# Substitutions in a nanobody designed against ribonuclease P protein component 1

The target was ribonuclease P protein component 1 from the archaeal TACK group, possibly a single domain of it.

Target sequence: MIKTFVSTIGSRMKIIWSPNKSQIGIEGVIIDDTKNTLVIMDDKGAIYRIGKKGCLFEIKIGNKILKVSGDDLLGDYVRRLEKI

Starting nanobody, numbered sequentially rather than by an antibody scheme: QVQLVESGGGLVQTGGSLRLSCAASGRISSRRIIGWFRQAPGKEREFVSSIYLSASVAFYANSVKGRFTISRDNAKNTVYLQMNSLKAEDTAVYYCAAGKLLSNSVIDEESYAYWGQGTQVTVSS

A model of the two together, with the target as the first chain:
């Protein structure tokens, strides 16, 4: 599927749903994209490490806001590029 | 081990510009944050700006937004701080620092493992 690739690093993101309810609503810029996590920095400089599995994210790509399942983002950015 | 060396400091008039360099000896993981801090005489050291190396994502203290730009030259293993529209209150020793691998905040000194010796910036009227 051509939709298995999403460019994440540098994009703004919001957590819409998470198995960890305390994470819902956290918003920031994606600074790292590892096998199982997204790392984001909020507007105050705080860094959050968010598990991908079971999450739903809003990610801003250009002028569009996309709803992206964390399960579809499993595998780090480089490995997801290799699948295309 | 990483050693950081700042350069580019000096004396400049208000409204002027300087570009600071932070050169790293040795290998720095692309997952580290490089930050700039400054310390004026008699004051606590304060956060200025940071960049996340792999993403080139920058963060700025409110006092320098719009005037300072942090950037990276990966080929030279160097981070730059372009300082424009300098004010007297920008006078300080500027330090670059490399973040710990597991940092919780870019603005806290405790998030940084390696520190340079500093370079003096003096802004005169």
């Amino acid at each position: 599927m051509i939709k298995t690739f999403v460019s994440t690093i540098g994009s703004r993101m919001k957590i819409i749903w998470s198995p960890n309810k305390s994470q819902i609503g956290i918003e920031g810029v994606i600074i790292d994209d590892t096998k199982n996590t997204l790392v984001i920095m909020d507007d105050k400089g705080a860094i959050y490490r968010i598990g991908k599995k079971g999450c739903l994210f809003e990610i801003k790509i250009g002028n569009k806001i996309l709803k992206v399942s964390g399960d579809d983002l499993l595998g780090d950015y480089v490995r997801r590029l290799e699948k295309i | 081990q990483v050693q950081l060396v700042e350069s580019g400091g000096g004396l400049v008039q208000t409204g002027g510009s300087l570009r600071l360099s932070c050169a790293a000896s040795g290998r720095i993981s692309s997952r580290r944050i490089i930050g700039w801090f400054r310390q004026a005489p008699g004051k606590e050291r304060e956060f200025v700006s940071s960049i996340y190396l792999s993403a080139s994502v920058a963060f700025y203290a409110n006092s320098v937004k719009g005037r300072f730009t942090i950037s990276r030259d990966n080929a030279k293993n160097t981070v730059y701080l372009q300082m424009n529209s300098l004010k007297a209150e920008d006078t300080a020793v500027y330090y670059c620092a490399a973040g710990k691998l597991l940092s919780n905040s870019v603005i806290d000194e405790e998030s940084y493992a390696y520190w340079g010796q500093g370079t003096q910036v003096t802004v005169s009227s």

All structures and binding outcomes below are computational predictions, and none has been measured.

## Variant 1

The first substitution was p.Ile107Met, in the binder's CDR3, where isoleucine only grazed target Lys44. The predicted call was reduced binding. The variant could not be placed reliably on the target, and so marginal an original contact did not explain the loss.

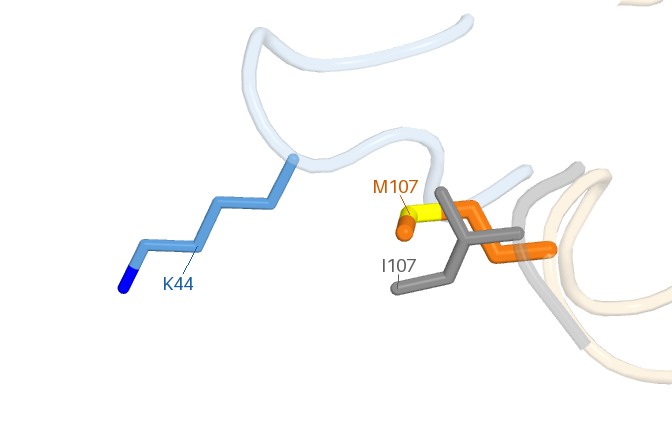
Close-up of p.Ile107Met near target Lys44, with the old side chain gray, the new one orange and target residues blue. Only one of the repeated predictions is pictured each time, with dashes for its possible hydrogen bonds; a bond that most other predictions lack is treated as absent in the text.

## Variant 2

In p.Ser103Glu, the replaced CDR3 serine had hydrogen-bonded through its backbone to target Arg49. The substitution rendered the modelled binder less sticky toward the target. No dependable pose emerged, so an acid placed near an arginine was evidently no guarantee of a useful pairing.

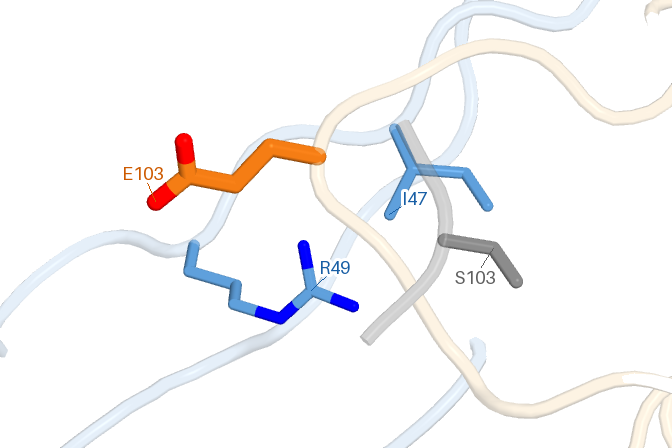
p.Ser103Glu laid onto the parent's pose, beside target Ile47 and Arg49.

## Variant 3

Next came p.Tyr52Asn + p.Leu102Asp + p.Val106Thr. In CDR2, Tyr52 lay against target Ile31 and Asp32 and hydrogen-bonded to the latter. In CDR3, Leu102 brushed target Arg49, while Val106 rested on target Met41 and Gly45, sharing a backbone hydrogen bond with the glycine.

The predicted complex seemed far more loosely bound, and its geometry was uncertain. Making three side chains more polar may have cost hydrophobic contact, though none could be blamed individually.

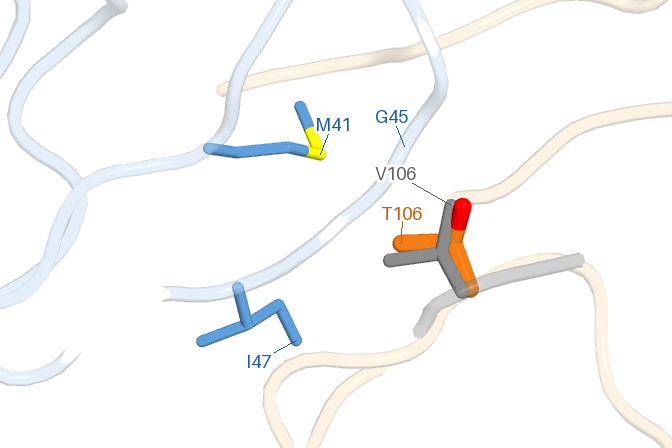
p.Val106Thr laid onto the parent's pose, with target Met41, Gly45 and Ile47.

## Variant 4

This variant carried p.Val57Ile + p.Ser103Glu + p.Asn104Gly. Val57 of CDR2 contacted target Val29 and Ile31, while the backbones of Ser103 and Asn104 bonded to target Arg49 and the Ile47 backbone, respectively. Versus the parent sequence, it was predicted to be about as good a binder, and it was not kept.

Ile57 retained target Ile31, Glu103 merely skimmed target Ile47, and Gly104 preserved the backbone bond. Binder Leu101 settled onto target Ile31, Val39 and Ile47, perhaps offsetting the lost contacts.

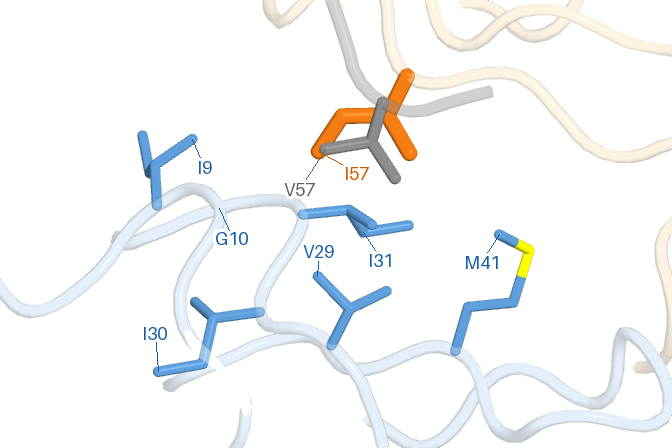
p.Val57Ile among target residues including Val29, Ile31 and Met41.

## Variant 5

The substitutions p.Tyr52Phe + p.Ala55Gly + p.Ala58Thr all fell in CDR2. Tyr52 engaged target Ile31 and Asp32, Ala55 leaned on Ile31, and Ala58 lay at the fringe of target Met41. The predicted outcome, relative to the parent sequence, was a large loss.

No trustworthy arrangement was found. Glycine could have removed a small contact and loosened the loop, but the three effects were inseparable.

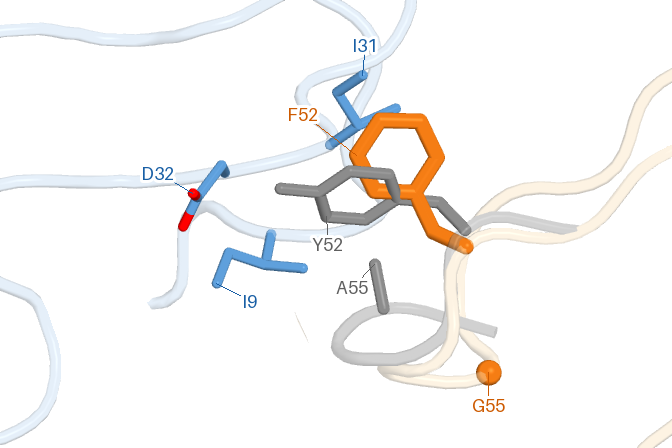
p.Tyr52Phe and p.Ala55Gly laid onto the parent's pose, near target Ile9, Ile31 and Asp32.

## Variant 6

In p.Tyr52Phe + p.Asn104Gly, the tyrosine had hydrogen-bonded to target Asp32, and the asparagine had paired its backbone with target Ile47. The prediction was likely a wash, so the parent sequence stayed.

Phe52 nestled against target Ile31, Met41 and Ile47, Gly104 kept the backbone pairing, and binder Ser105 bonded to the target Gly45 backbone. Binder Arg31 lost its packing against target Asp32, and Ser103 its bond to target Arg49. The tyrosine hydroxyl thus appeared dispensable in this setting.

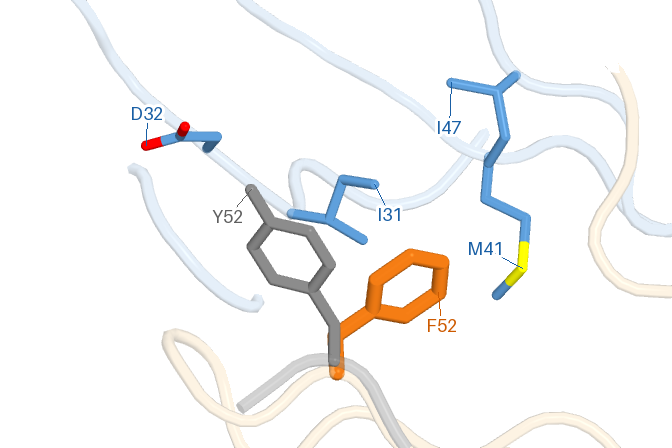
p.Tyr52Phe with target Ile31, Asp32, Met41 and Ile47.

## Variant 7

The next pair was p.Phe59Ile + p.Asn104Asp. Phe59 of CDR2 spanned target Met41 and the Asp43–Lys44–Gly45 loop, and Asn104 made the backbone bond to target Ile47. The predicted call was sharply reduced binding.

The binder's placement became unreliable. Isoleucine may have been unable to cover what a flat ring had, although the new charge at 104 could also have contributed.

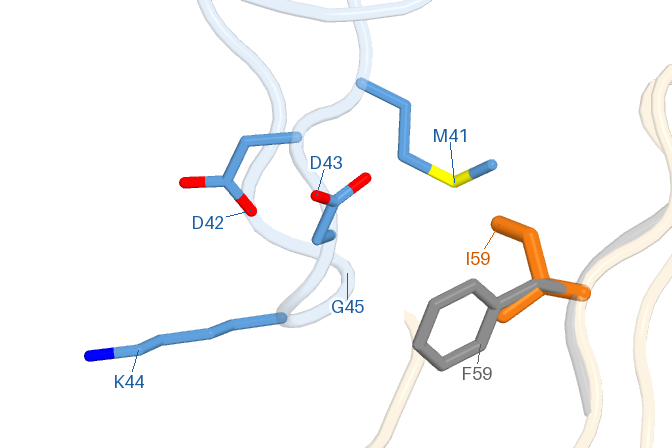
p.Phe59Ile laid onto the parent's pose, beside target Met41 through Gly45.

## Variant 8

With p.Arg31Gly + p.Tyr52Glu, two partners of target Asp32 were replaced: the salt-bridging Arg31 of CDR1 and the hydrogen-bonding Tyr52. Together they left the modelled binder less sticky.

No convincing pose remained. Removing a positive charge and adding a negative one beside an aspartate plausibly turned attraction into repulsion.

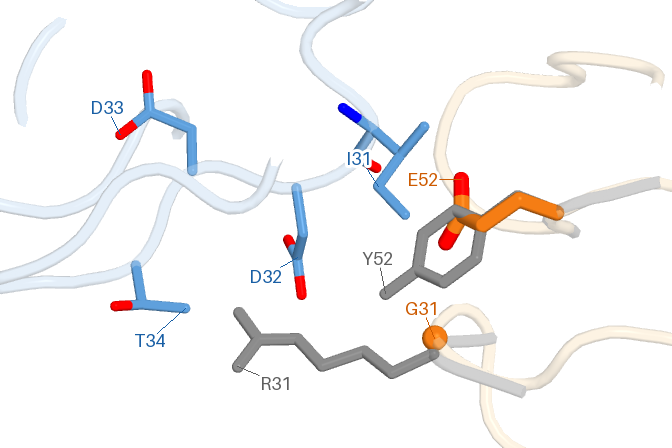
p.Arg31Gly and p.Tyr52Glu laid onto the parent's pose, near target Ile31 through Thr34.

## Variant 9

The single substitution p.Ser54Arg replaced a CDR2 serine in only glancing contact with target Ile31. The predicted complex seemed more tightly bound, and this variant became the parent sequence.

Arg54 formed a salt bridge with target Asp32. The long, positive side chain probably helped by reaching an acid that serine had left untouched, at little cost in existing contacts.

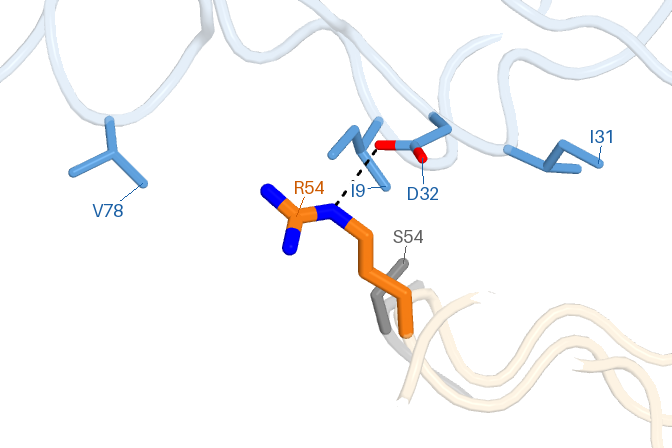
p.Ser54Arg with target Ile9, Ile31, Asp32 and Val78.

## Variant 10

This variant combined p.Val57Trp + p.Ser103Arg + p.Val106Asn. Val57 sat on target Val29 and Ile31, Ser103 now just brushed target Ile47, and Val106 covered target Met41 and Gly45. Against the new parent sequence, it was predicted to be a much weaker binder.

It had no well-defined pose. Crowding by tryptophan, arginine near target Arg49, and polar asparagine against methionine were all possible causes.

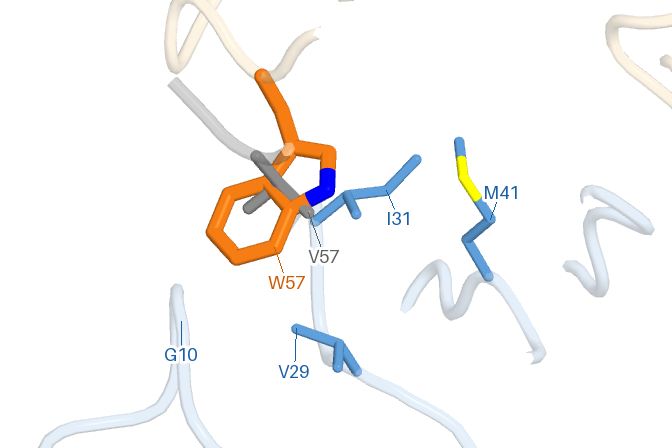
p.Val57Trp with target Gly10, Val29, Ile31 and Met41.

## Variant 11

In p.Val106Gln, the valine that rested on target Met41 and paired its backbone with Gly45 was changed alone. The predicted outcome was a large loss.

The complex could not be modelled with confidence. Since glutamine can make the same backbone bond, the side chain was the likely problem. A compact, nonpolar residue seemed to suit this spot, consistent with the threonine and asparagine variants.

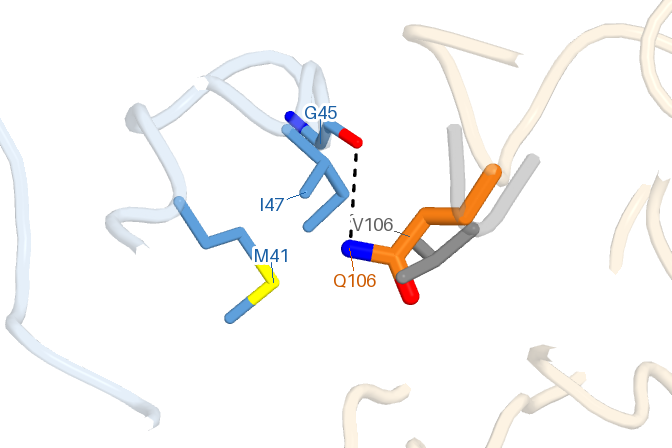
p.Val106Gln with target Met41, Gly45 and Ile47.

## Variant 12

Next was p.Val57Arg + p.Phe59Leu + p.Ser105Gln. Val57 contacted target Val29 and Ile31, Phe59 covered target Met41 and the following loop, and Ser105 of CDR3 skimmed target Gly45, Ala46 and Ile47. The prediction pointed to a major setback.

No stable placement was obtained. A charge on a hydrophobic patch and the loss of the aromatic ring were both plausible reasons.

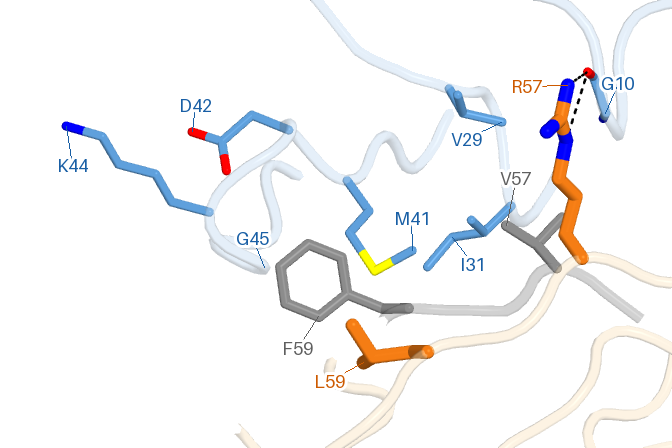
p.Val57Arg and p.Phe59Leu with target residues including Val29, Ile31, Met41 and Gly45.

## Variant 13

The pair p.Val57Ile + p.Ile107Lys altered the valine on target Val29 and Ile31 and the isoleucine at the edge of target Lys44. The predicted call was enhanced binding, and both were carried forward.

Ile57 lay on target Ile31, and Lys107 still only grazed target Lys44. Binder Leu102 gained contact with target Arg49, while Ala55 drew away from target Ile31 and Val106 from target Met41. These shifts did not clearly explain the gain, and neither substitution could be credited alone.

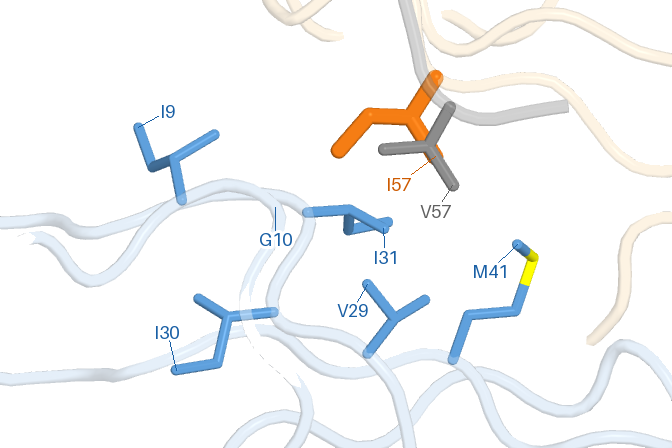
p.Val57Ile among target residues including Val29, Ile31 and Met41.

## Variant 14

In p.Tyr52Thr + p.Ser103Glu + p.Ser111Gln, Tyr52 had engaged target Ile31 and Asp32, Ser103 had bonded through its backbone to target Arg49, and Ser111 of CDR3 had no lasting contact. The trio rendered the modelled binder stickier and defined the next parent sequence.

Thr52 kept target Ile31, Glu103 lay along target Tyr48 and Arg49 and bonded to the Arg49 backbone, and Gln111 brushed target Ile47. Binder Arg54 reached target Ile9, Ala55 and Leu101 closed on target Ile31, and Leu102 left target Arg49. A smaller residue at 52 may have let the loops reseat. Since p.Ser103Glu alone had been a predicted loss, its effect probably depended on context.

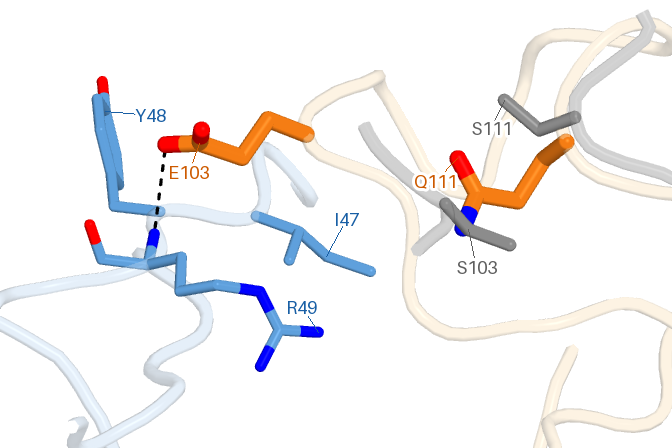
p.Ser103Glu and p.Ser111Gln near target Ile47, Tyr48 and Arg49, with the parent laid onto the new pose.

## Variant 15

Here p.Asn104Gly was tested alone, at the residue whose backbone paired with target Ile47. The predicted complex seemed about as tightly bound, and the parent sequence was retained.

The bond survived, as expected for one that needs no side chain. Binder Ile57 picked up target Met41, while Leu101 lost target Asp32 and Val39.

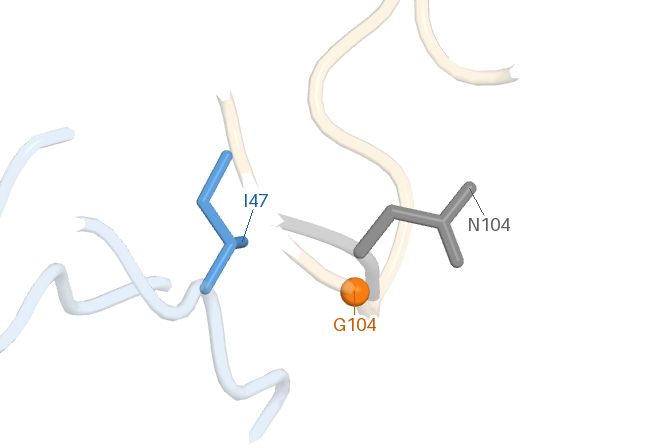
p.Asn104Gly beside target Ile47.

## Variant 16

This variant carried p.Ser56Gly + p.Asn104Gly + p.Glu110Ala. Neither Ser56 in CDR2 nor Glu110 in CDR3 touched the target consistently, and Asn104 bonded to the target Ile47 backbone. It was predicted to bind about as well as the parent sequence, which stayed.

Gly56 and Ala110 also made no steady contact, probably explaining their tolerance. The bond at 104 persisted, although binder Leu101 lost target Val39.

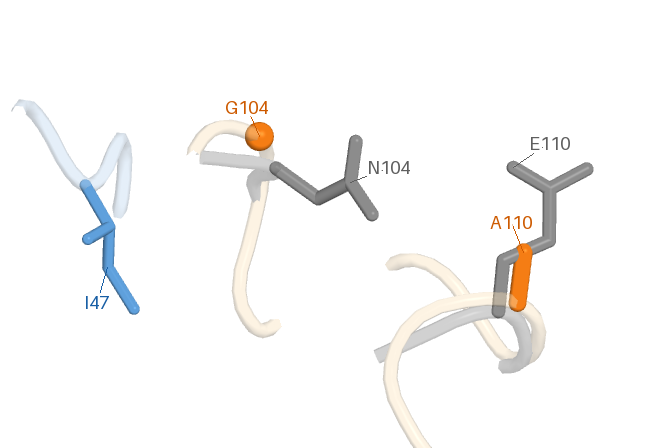
p.Asn104Gly and p.Glu110Ala, with target Ile47.

## Variant 17

The set p.Thr52Leu + p.Ile57Lys + p.Glu103Asp changed the threonine on target Ile31, the isoleucine on target Val29 and Ile31, and the glutamate along target Tyr48 and Arg49. The predicted outcome was a large loss.

The pose was no longer reliable. Lysine may have been ill-suited to the hydrophobic patch, and aspartate too short to reach the target Arg49 backbone, but neither was tested separately.

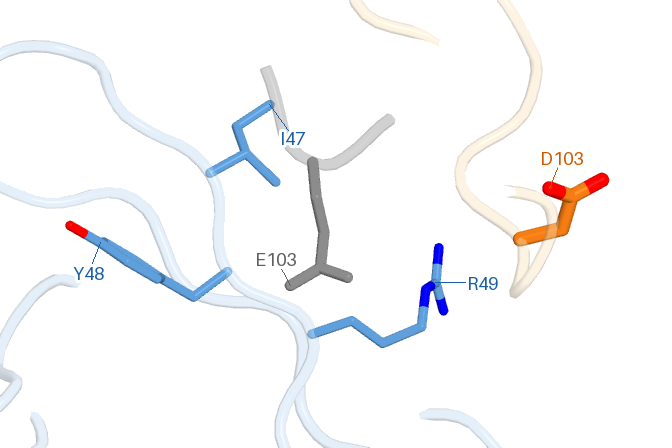
p.Glu103Asp laid onto the parent's pose, with target Ile47, Tyr48 and Arg49.

## Variant 18

In p.Asn104Gly + p.Lys107Gln, the old residues were the backbone partner of target Ile47 and a lysine lightly touching target Lys44. The prediction was likely a wash, and neither was adopted.

Both contacts persisted. Binder Ile57 gained target Met41 as Phe59 lost it, and Leu101 lost target Val39, a reshuffling that may have roughly balanced out.

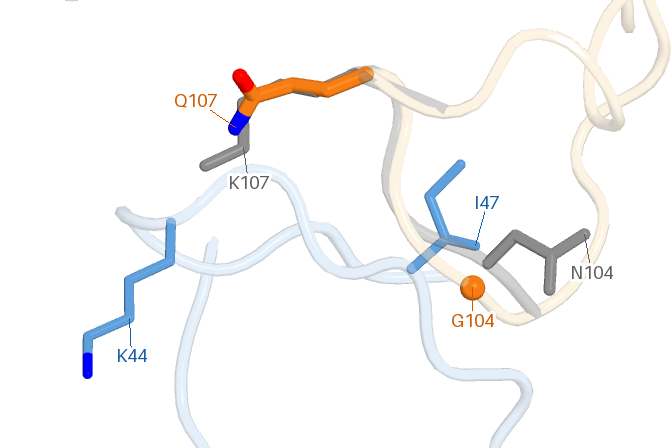
p.Asn104Gly and p.Lys107Gln with target Lys44 and Ile47.

## Variant 19

On its own, p.Lys107Gln replaced the lysine at the margin of target Lys44. The predicted call was essentially unchanged binding, so the parent sequence stood.

Gln107 hydrogen-bonded to the target Lys44 backbone, and binder Ile57 reached target Met41. A bond at the interface's edge may add little, because water competes for the same groups.

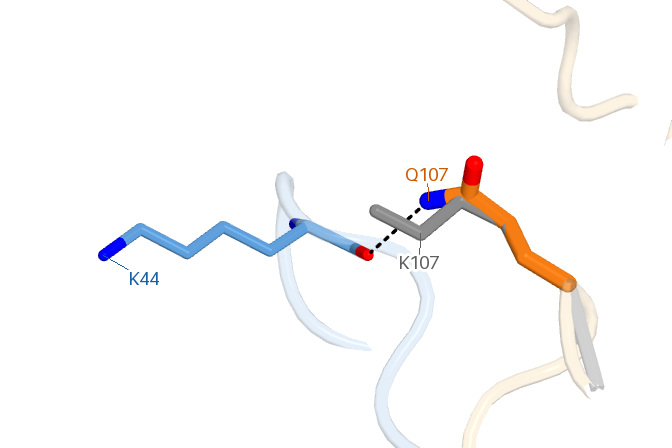
p.Lys107Gln beside target Lys44.

## What the target wants from a binder

The best design was variant 14, carrying p.Tyr52Thr + p.Ser54Arg + p.Val57Ile + p.Ser103Glu + p.Ile107Lys + p.Ser111Gln. It was predicted to bind far better than the starting nanobody, with a confidently modelled interface.

Final sequence: QVQLVESGGGLVQTGGSLRLSCAASGRISSRRIIGWFRQAPGKEREFVSSITLRASIAFYANSVKGRFTISRDNAKNTVYLQMNSLKAEDTAVYYCAAGKLLENSVKDEEQYAYWGQGTQVTVSS

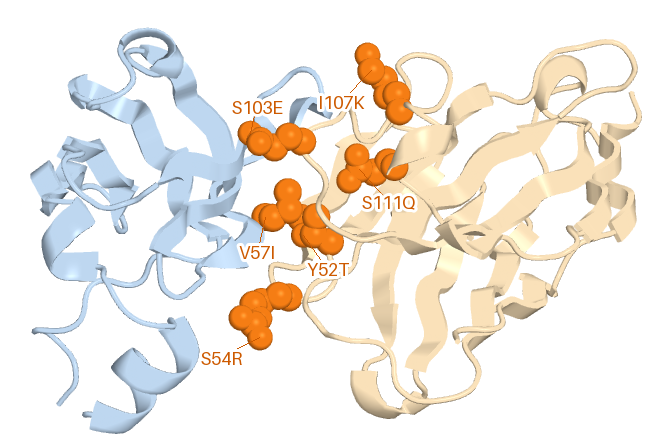
The whole final complex, with the target pale blue, the binder pale orange and the side chains that differ from the start as orange spheres.

The predictions favored positive charge around target Asp32. Binder Arg31 and Arg54 both formed salt bridges with it, and Arg31 also paired with target Asp76. Arg54 was the only substitution to give a predicted gain on its own.

They also favored uncharged, mostly nonpolar side chains over the target's hydrophobic strands. Binder Thr52, Ala55, Ile57 and Leu101 gathered around target Ile31, with Ile57 extending to Val29 and Leu101 to Val39. Aromatic Phe59 and compact Val106 covered target Met41 and Gly45.

Along the target's Gly45–Arg49 strand, the predictions favored backbone hydrogen bonds: binder Val106 with target Gly45, Asn104 with Ile47, and Leu101 and Glu103 with Arg49. Glycine served as well as asparagine at 104, and glutamine as well as lysine at 107, whereas glutamate at 103 appeared to need suitable neighbors.

The clearest thing to avoid was a polar replacement for binder Val106. On evidence from combined substitutions only, the predictions also disfavored charge or great bulk at binder position 57, loss of the ring at 59, and a shift toward negative charge beside target Asp32.